The starting design is a 119-residue nanobody that sits against a largely helical patch on a probable molybdenum cofactor guanylyltransferase from an Anaerolineae bacterium.

The target sequence: MPDVSCAVLAGGASSRFGRDKALVQLGGQTLIQRVVERLGKVSDDVLIVGNRLERFAGMEVRLVEDMVQGAGALGGVYTAVQACRHRRVLCVACDMPFLDLNLIRYMFLISPGYDVVMPYVRGEAEPLHAIYSKTCAAAIKAALDAGERRIISFLGQVRVRDVREDEIRILDPNLRSFFNLNVPGDLARMEAILEEQKAEA

The starting nanobody: QVKLEESGGGLVQAGRSLRLSCAASEHLSSMPFIGWFRQAPGKERESVAVILVLGGLISYADSVKGRFTISRDNAKKTLYLQMNSLKPEDTAVYYCAALDKSNTGKGSWGQGTQVTVSS

This is the structural model for those sequences.
Amino acid sequence: MPDVSCAVLAGGASSRFGRDKALVQLGGQTLIQRVVERLGKVSDDVLIVGNRLERFAGMEVRLVEDMVQGAGALGGVYTAVQACRHRRVLCVACDMPFLDLNLIRYMFLISPGYDVVMPYVRGEAEPLHAIYSKTCAAAIKAALDAGERRIISFLGQVRVRDVREDEIRILDPNLRSFFNLNVPGDLARMEAILEEQKAEA
Amino acid sequence: QVKLEESGGGLVQAGRSLRLSCAASEHLSSMPFIGWFRQAPGKERESVAVILVLGGLISYADSVKGRFTISRDNAKKTLYLQMNSLKPEDTAVYYCAALDKSNTGKGSWGQGTQVTVSS
């Protein structure tokens, strides 16, 4: 498999969750620690992209500040594409602790010939679990210059490989890759998943 | 780690057929996916046909749909690629690749077999 980059997007303001999602504890580690550790199993180039990076100073991972302030997730993806060492970067949210490594490897293996590899779950794009090539940079920049903040805004300008839900469910039947922290009850659900994984081990 | 060995490549006239084989050191059912990839001169390696083994789902590149067929013989631990109606643009080194259950490696690749399609 070719060398690949992975970026954890940790930019943005206070969430509706009422605290810093990246630093929420799950089983003795922060969510971002779990995400970075998981990605380290598939990539030699893992970076955190965001703001207030002093939060992560003790982590053994590259820390990269957002290049475009106030640009939302699209700005984070732009920074990841620019800063990553390899041709392609998987961008994931900092609050996705259950990434399926076979799904990630599959997405990278099928990525040649495309600018973006985009999962779709229940009819919705998952842009914060997607692969972006450096060939996207101009399209992303144009969208940012036009005031766009959403990642989907530039997809019409590039070659996209949709990863259908039936493909995803073969590798990740319970869609755990896409479970993130949005509401207070989600942490309890994450704890239950973690306990289930320990029992299955 | 699974070992993969391709065979069946060669020189063939456009419009004709060729069948590639990939012998695996382990049962194909034990791998999350296995597939055929190719790399033409000066181009990036690309997927041709992939089986998501646990679900039996097959995916083809648009450029080969209707012409190529991926199949397997589990008893022989062998993956096949039947290539019909070959075109000069199908000229490439063809690779078999799989991801093993350990989920710790970068996947396993064969050494490749050359397919050359003359007009």

Numbering runs sequentially along each chain, without an antibody scheme. Every structure and every effect on binding here comes from computation, not experiment.

One target helix presents Asn102, Arg105, Tyr106, Leu109 and Ile110. The nanobody covers it with Pro32 and Phe33 from CDR1, Leu99 and Asn103 from CDR3, and the framework's Phe37, Ser47 and Trp109. CDR2's Leu52 and Leu57 reach a second helical stretch bearing Asp166, Glu167, Ile170 and Leu171, while framework Glu44 pairs with the target's Arg87 and Arg88. Each mutant below alters the best nanobody so far, the incumbent, and is compared with it.

Is Leu57→Glu/Asn103→Ala predicted to bind better than the starting design? No, far worse. The mutant has no reliable pose, so only the old contacts can guide us. Glu57 would bring negative charge beside the target's Asp166 and Glu167, and Ala103 cannot make asparagine's side-chain hydrogen bonds to the target's Asn102 and Arg105. Either could be responsible.

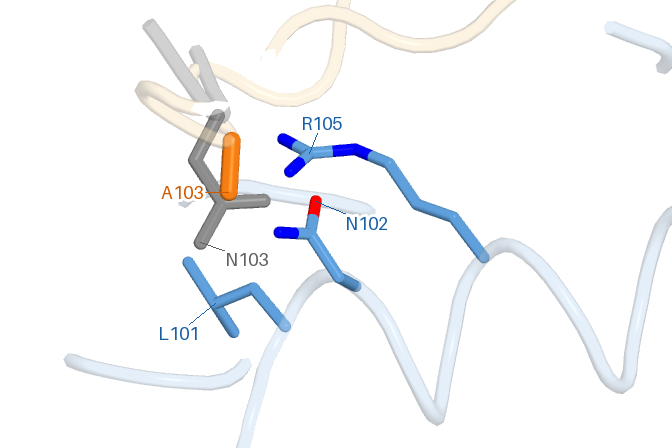
Asn103→Ala laid onto the earlier pose, with the old side chain in gray, the new in orange, and target Leu101, Asn102 and Arg105 in blue. These views use one predicted model apiece and draw its polar contacts as dashes; the description keeps to bonds found in a majority of the models.

Is predicted binding preserved, improved or reduced by Leu52→Ile? Sharply reduced, with no convincing placement on the target. Leu52 nestles among the target's Tyr106, Glu167, Ile170 and Leu171. Isoleucine is just as greasy but branches closer to the backbone, which suggests that shape matters here.

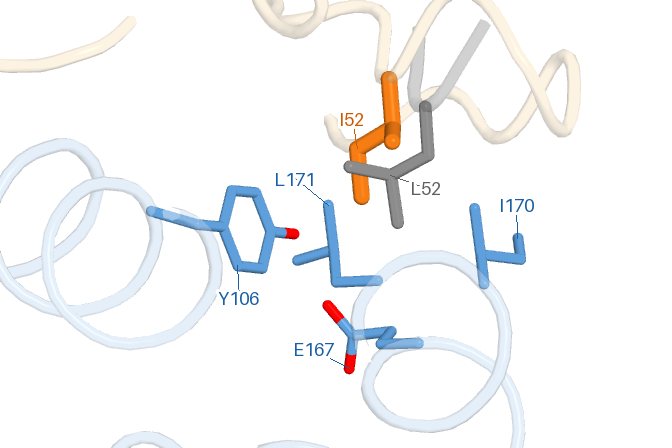
Leu52→Ile among target Tyr106, Glu167, Ile170 and Leu171.

Would passing over Leu52→Trp/Asn103→Tyr/Gly105→Ala mean missing a better binder? No, predicted binding falls steeply, and the pose is again uncertain. Large rings may crowd the sites that Leu52 and Asn103 occupy, while alanine stiffens CDR3 where glycine only grazed the target's Arg105. Their effects cannot be separated.

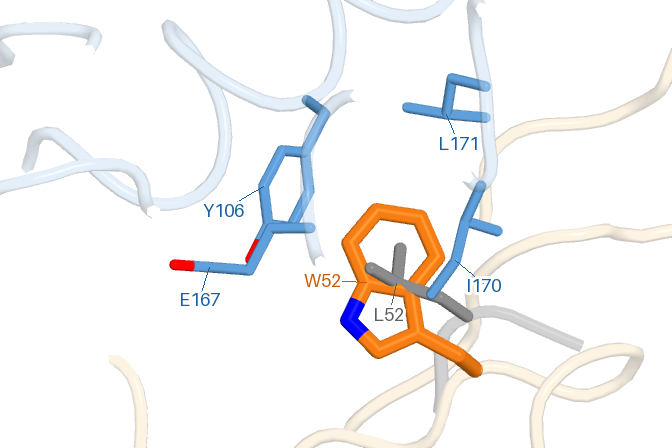
Leu52→Trp beside target Tyr106, Glu167, Ile170 and Leu171.

Does Leu99→Ile/Asn103→Thr make the modelled association less stable? Yes, much less, and no trustworthy pose emerges. Both original residues lie along the target helix around Asn102 and Arg105. Their replacements branch near the backbone and may lack the reach to make the same contacts.

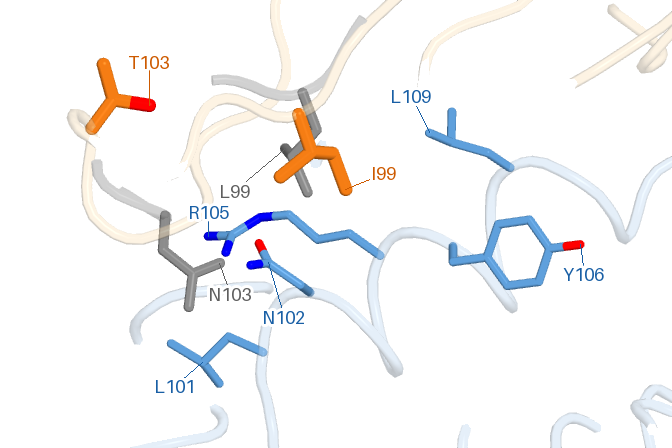
Leu99→Ile/Asn103→Thr near target Leu101, Asn102, Arg105, Tyr106 and Leu109.

Would swapping the incumbent for Gly105→Lys/Gly107→Glu improve our hit? Yes, it is a predicted improvement, and it becomes the incumbent. These CDR3 glycines offered little contact. Now Glu107 rests against the target's Met1 and forms a salt bridge with its Arg105, which also takes a hydrogen bond from Lys105's backbone. The binder's Asn103 loses its side-chain bond to that arginine, but the new charge pairing plausibly compensates.

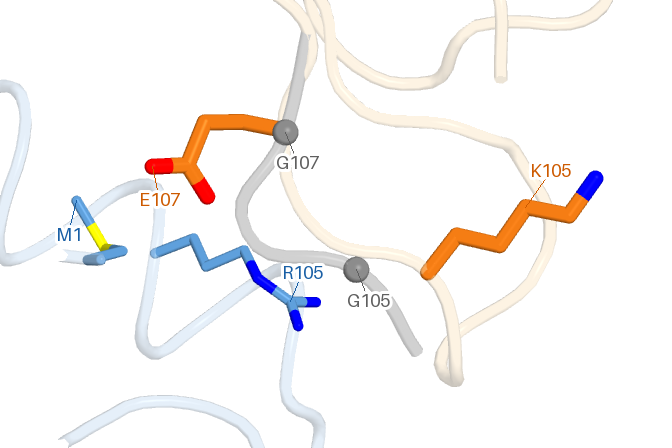
Gly105→Lys/Gly107→Glu with target Met1 and Arg105, the old binder laid onto the new pose.

Is Asp100→Asn expected to be a better binder than the incumbent? Yes, and it is carried forward. This CDR3 residue bonds to the target's Asn102 through its backbone both before and after. The gains come nearby: Leu99 now also touches the target's Tyr106 and Leu109, and Asn103 settles against Asn102. Removing the charge may let the loop seat more closely.

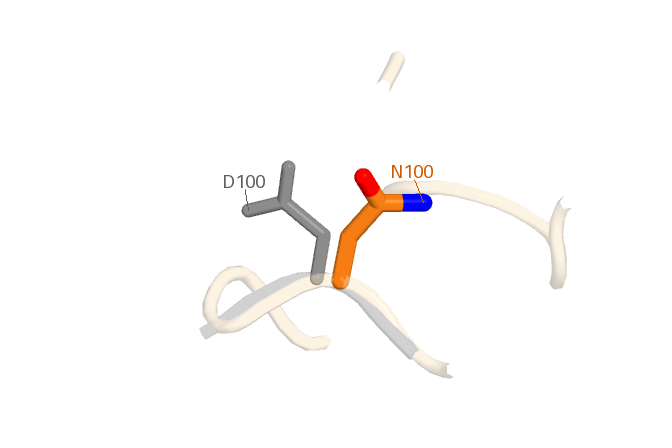
Asp100→Asn, with no target residue close enough to be drawn.

Does Leu52→Ile/Leu54→Ile/Leu99→Ala preserve, improve or reduce predicted binding? It reduces it. Ile52 keeps leucine's partners this time, and position 54 merely brushes the target's Ile170 either way. Ala99, however, loses steady contact with the helix, and the binder's Asn100 and Asn103 lose contacts with the target's Asn102. Shortening residue 99 looks costly, though Ile52 may contribute.

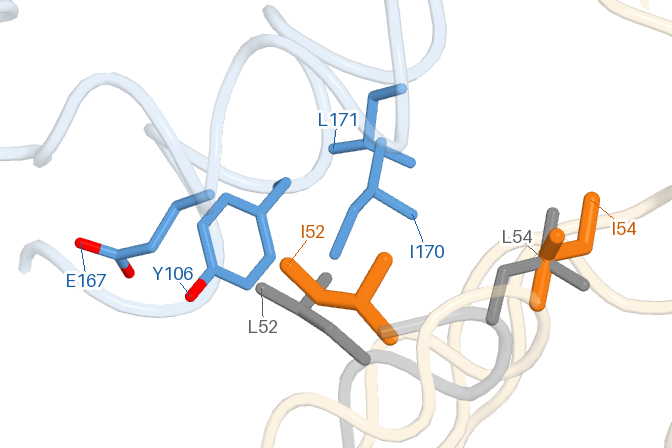
Leu52→Ile/Leu54→Ile near target Tyr106, Glu167, Ile170 and Leu171.

If Asn100→Phe left the panel, would a better binder go with it? No, it is predicted to bind about the same, so Asn100 stays. The backbone bond to the target's Asn102 survives, although Asn103 no longer leans on that residue. With such different neutral side chains performing alike, aspartate's drawback was probably its charge.

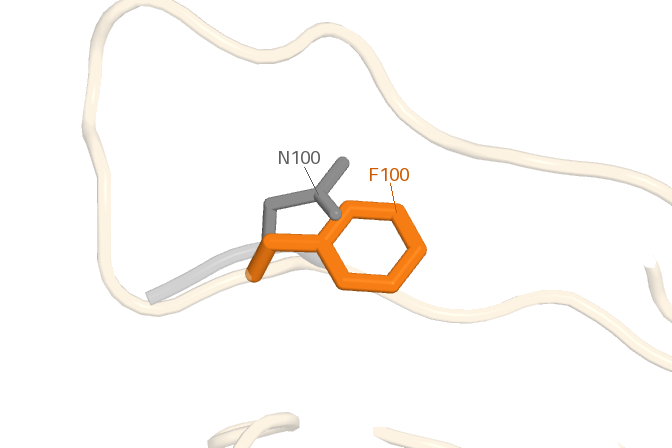
Asn100→Phe, with no target residue near enough to appear.

Does Phe33→Met/Ile34→Met/Asn103→Arg destabilize the modelled complex? No, the complex becomes more stable, and this mutant takes over as incumbent. Met33 keeps phenylalanine's contacts with the target's Tyr106 and Leu109, while residue 34 stays out of the interface. Arg103 remains against the target's Leu101 and Asn102, turns a hydrogen bond with the target's Asp100 into a salt bridge, and reaches the backbone of Leu171. Its length and charge are a plausible explanation, but the three mutations share the credit.

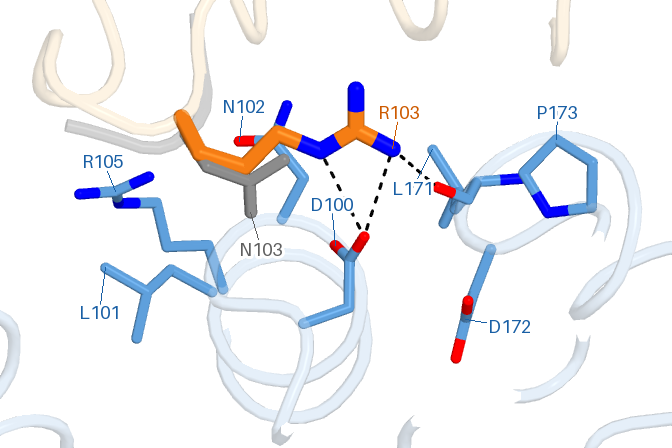
Asn103→Arg among target Asp100, Leu101, Asn102, Arg105, Leu171, Asp172 and Pro173.

Would Leu52→Ile/Leu57→Gln be an upgrade on the incumbent? No, it is a predicted setback. Gln57 trades leucine's contacts with the target's Asp166, Glu167 and Ile170 for hydrogen bonds to Arg164 and Asp166. Ile52 keeps the same neighbors, but Met33 slips off the target's Leu109. Since isoleucine hurt on its own earlier, glutamine need not be at fault.

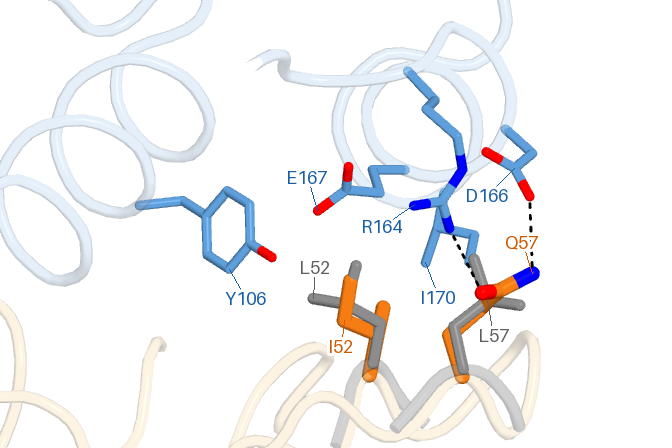
Leu52→Ile/Leu57→Gln with target Tyr106, Arg164, Asp166, Glu167 and Ile170.

Is Leu52→Tyr/Asn100→Asp/Arg103→Asn the better binder in the model? No, it is poorer, and the pose shifts. Tyr52 touches the target's Ile170 and Leu171 but leaves Tyr106 and Glu167. The binder's Asp100 makes no lasting contact, and Asn103 retains only glancing ones in place of arginine's salt bridge and hydrogen bonds. Both CDR2 and CDR3 appear to suffer.

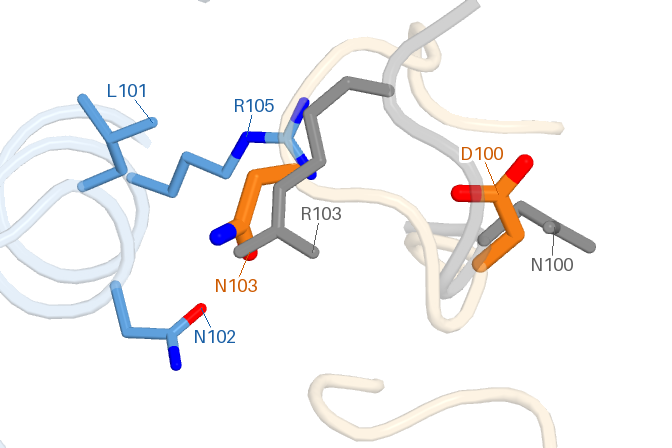
Asn100→Asp/Arg103→Asn near target Leu101, Asn102 and Arg105, the old binder laid onto the new pose.

What happens to predicted binding with Leu54→Asp/Leu99→Tyr? It is greatly reduced, and the nanobody moves. Tyr99 reaches the target's Met1 and Leu109 but abandons Asn102, Arg105 and Tyr106, suggesting that the ring is too bulky for leucine's place. Asp54 loses a faint contact with the target's Ile170 and adds negative charge near an acidic stretch, which may also hurt.

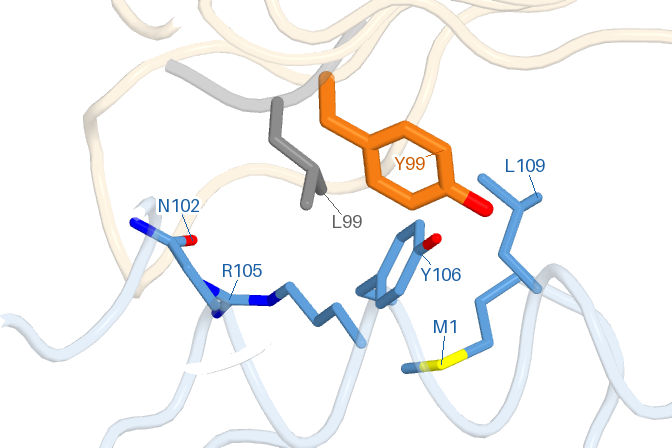
Leu99→Tyr with target Met1, Asn102, Arg105, Tyr106 and Leu109.

Would dropping Glu107→Asp cost us a better binder? No, predicted binding declines. Aspartate has the same charge but is one carbon shorter, and it only skims the target's Met1 and Arg105. The salt bridge disappears, and the binder's Arg103 comes away from the target's Leu101. This single mutation argues that the acid needs glutamate's reach.

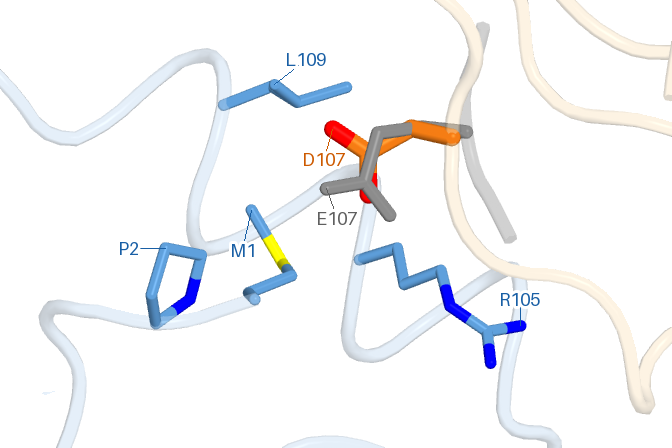
Glu107→Asp near target Met1, Pro2, Arg105 and Leu109.

Does Pro32→Ser/Leu99→Val/Arg103→Asn loosen the modelled association? Yes, greatly. Ser32 exchanges proline's contact with the target's Leu171 for a hydrogen bond to Asn102. The smaller Val99 holds only the target's Arg105, and Asn103 has no stable partner. New contacts elsewhere, including Val50 against the target's Tyr106, apparently cannot offset the weakened CDR3.

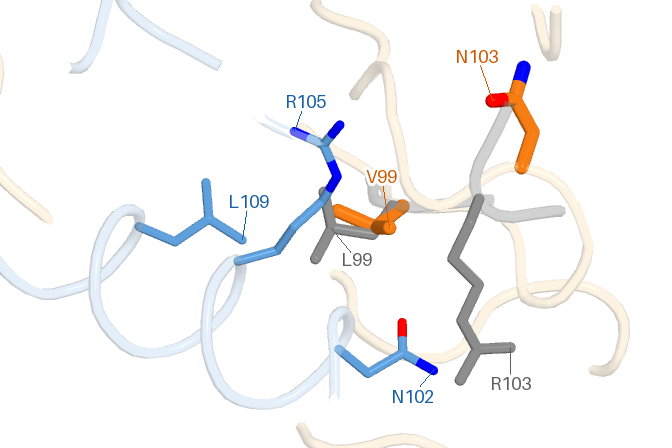
Leu99→Val/Arg103→Asn beside target Asn102, Arg105 and Leu109, the old binder laid onto the new pose.

Would switching to Pro32→Ser/Leu52→Ile improve our hit? No, the prediction is a step back. Ser32 again bonds to the target's Asn102, and Ile52 picks up the Leu171 contact that proline gives up. But Met33 leaves the target's Leu109, and Glu107 loses its salt bridge to Arg105. Small local changes may be unsettling more distant parts of the interface.

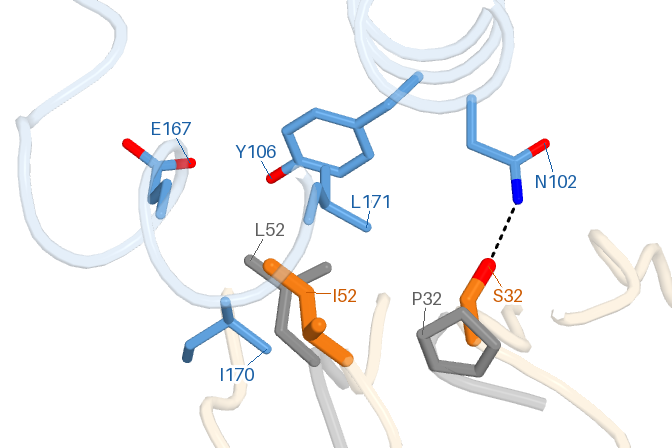
Pro32→Ser/Leu52→Ile with target Asn102, Tyr106, Glu167, Ile170 and Leu171.

Is Leu57→Ser predicted to outdo the incumbent? No, they are on par, and Leu57 stays. Serine gives up the contacts with the target's Asp166, Glu167 and Ile170 and hydrogen-bonds to Arg164 instead. This polar edge seems to accept either arrangement, which points further toward Ile52 as the problem in the Gln57 mutant.

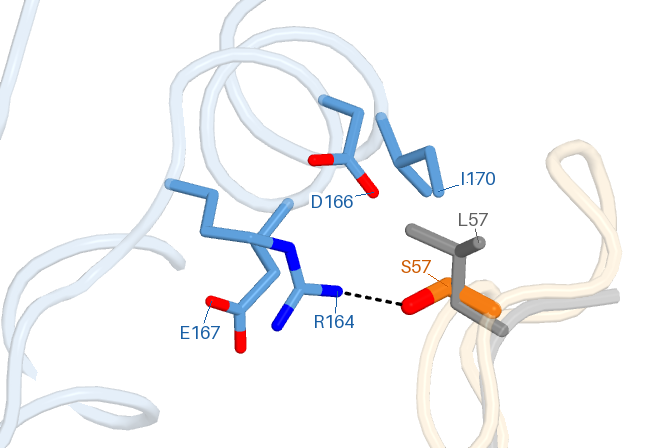
Leu57→Ser near target Arg164, Asp166, Glu167 and Ile170.

Is predicted binding preserved, improved or reduced after Leu99→Asp/Lys101→Arg? Heavily reduced, with a shifted pose. Asp99 touches only the target's Arg105, forming no salt bridge, and leaves Asn102, Tyr106 and Leu109. Arg101 gains a backbone bond to Arg105, where lysine had only brushed Asn102. Placing a charge against a partly hydrophobic surface is the likelier liability.

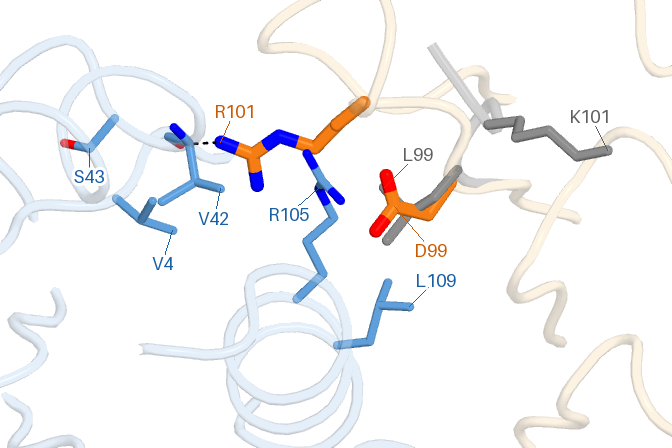
Leu99→Asp/Lys101→Arg with target Val4, Val42, Ser43, Arg105 and Leu109, the old binder laid onto the new pose.

The best design overall carries Phe33→Met/Ile34→Met/Asp100→Asn/Asn103→Arg/Gly105→Lys/Gly107→Glu. It is predicted to bind far better than the start, and its interface is modelled with confidence.

Its sequence: QVKLEESGGGLVQAGRSLRLSCAASEHLSSMPMMGWFRQAPGKERESVAVILVLGGLISYADSVKGRFTISRDNAKKTLYLQMNSLKPEDTAVYYCAALNKSRTKKESWGQGTQVTVSS

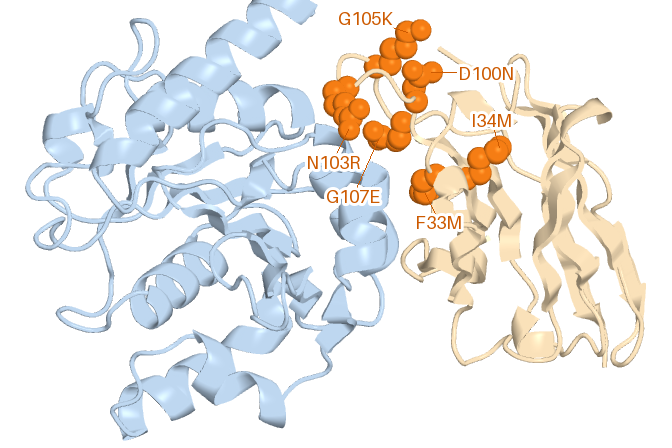
The final complex, with the target in pale blue, the binder in pale orange and side chains that differ from the start as orange spheres.

For this target, the predictions favor a closely fitted hydrophobic center ringed by long charged side chains. The target's Tyr106, Leu109 and Ile170 are covered by the binder's Met33, Phe37, Leu52, Leu99 and Trp109, with Pro32 against the target's Leu171. Leucine is the preferred shape at 52 and 99: every mutant that replaced either fared worse, although 99 was never changed alone.

Around that center, the predictions favor glutamate at binder position 107 to reach the target's Arg105, and a design with arginine at 103 to meet the target's Asp100. Framework Glu44 pairs with the target's Arg87 and Arg88, and Asp62 with its Arg159. Binder positions 100 and 57 are more forgiving, taking asparagine or phenylalanine and leucine or serine, respectively. The changes to avoid are an acid at 100, a shorter acid at 107 and, on less direct evidence, a shorter side chain at 103 or a charge at 99.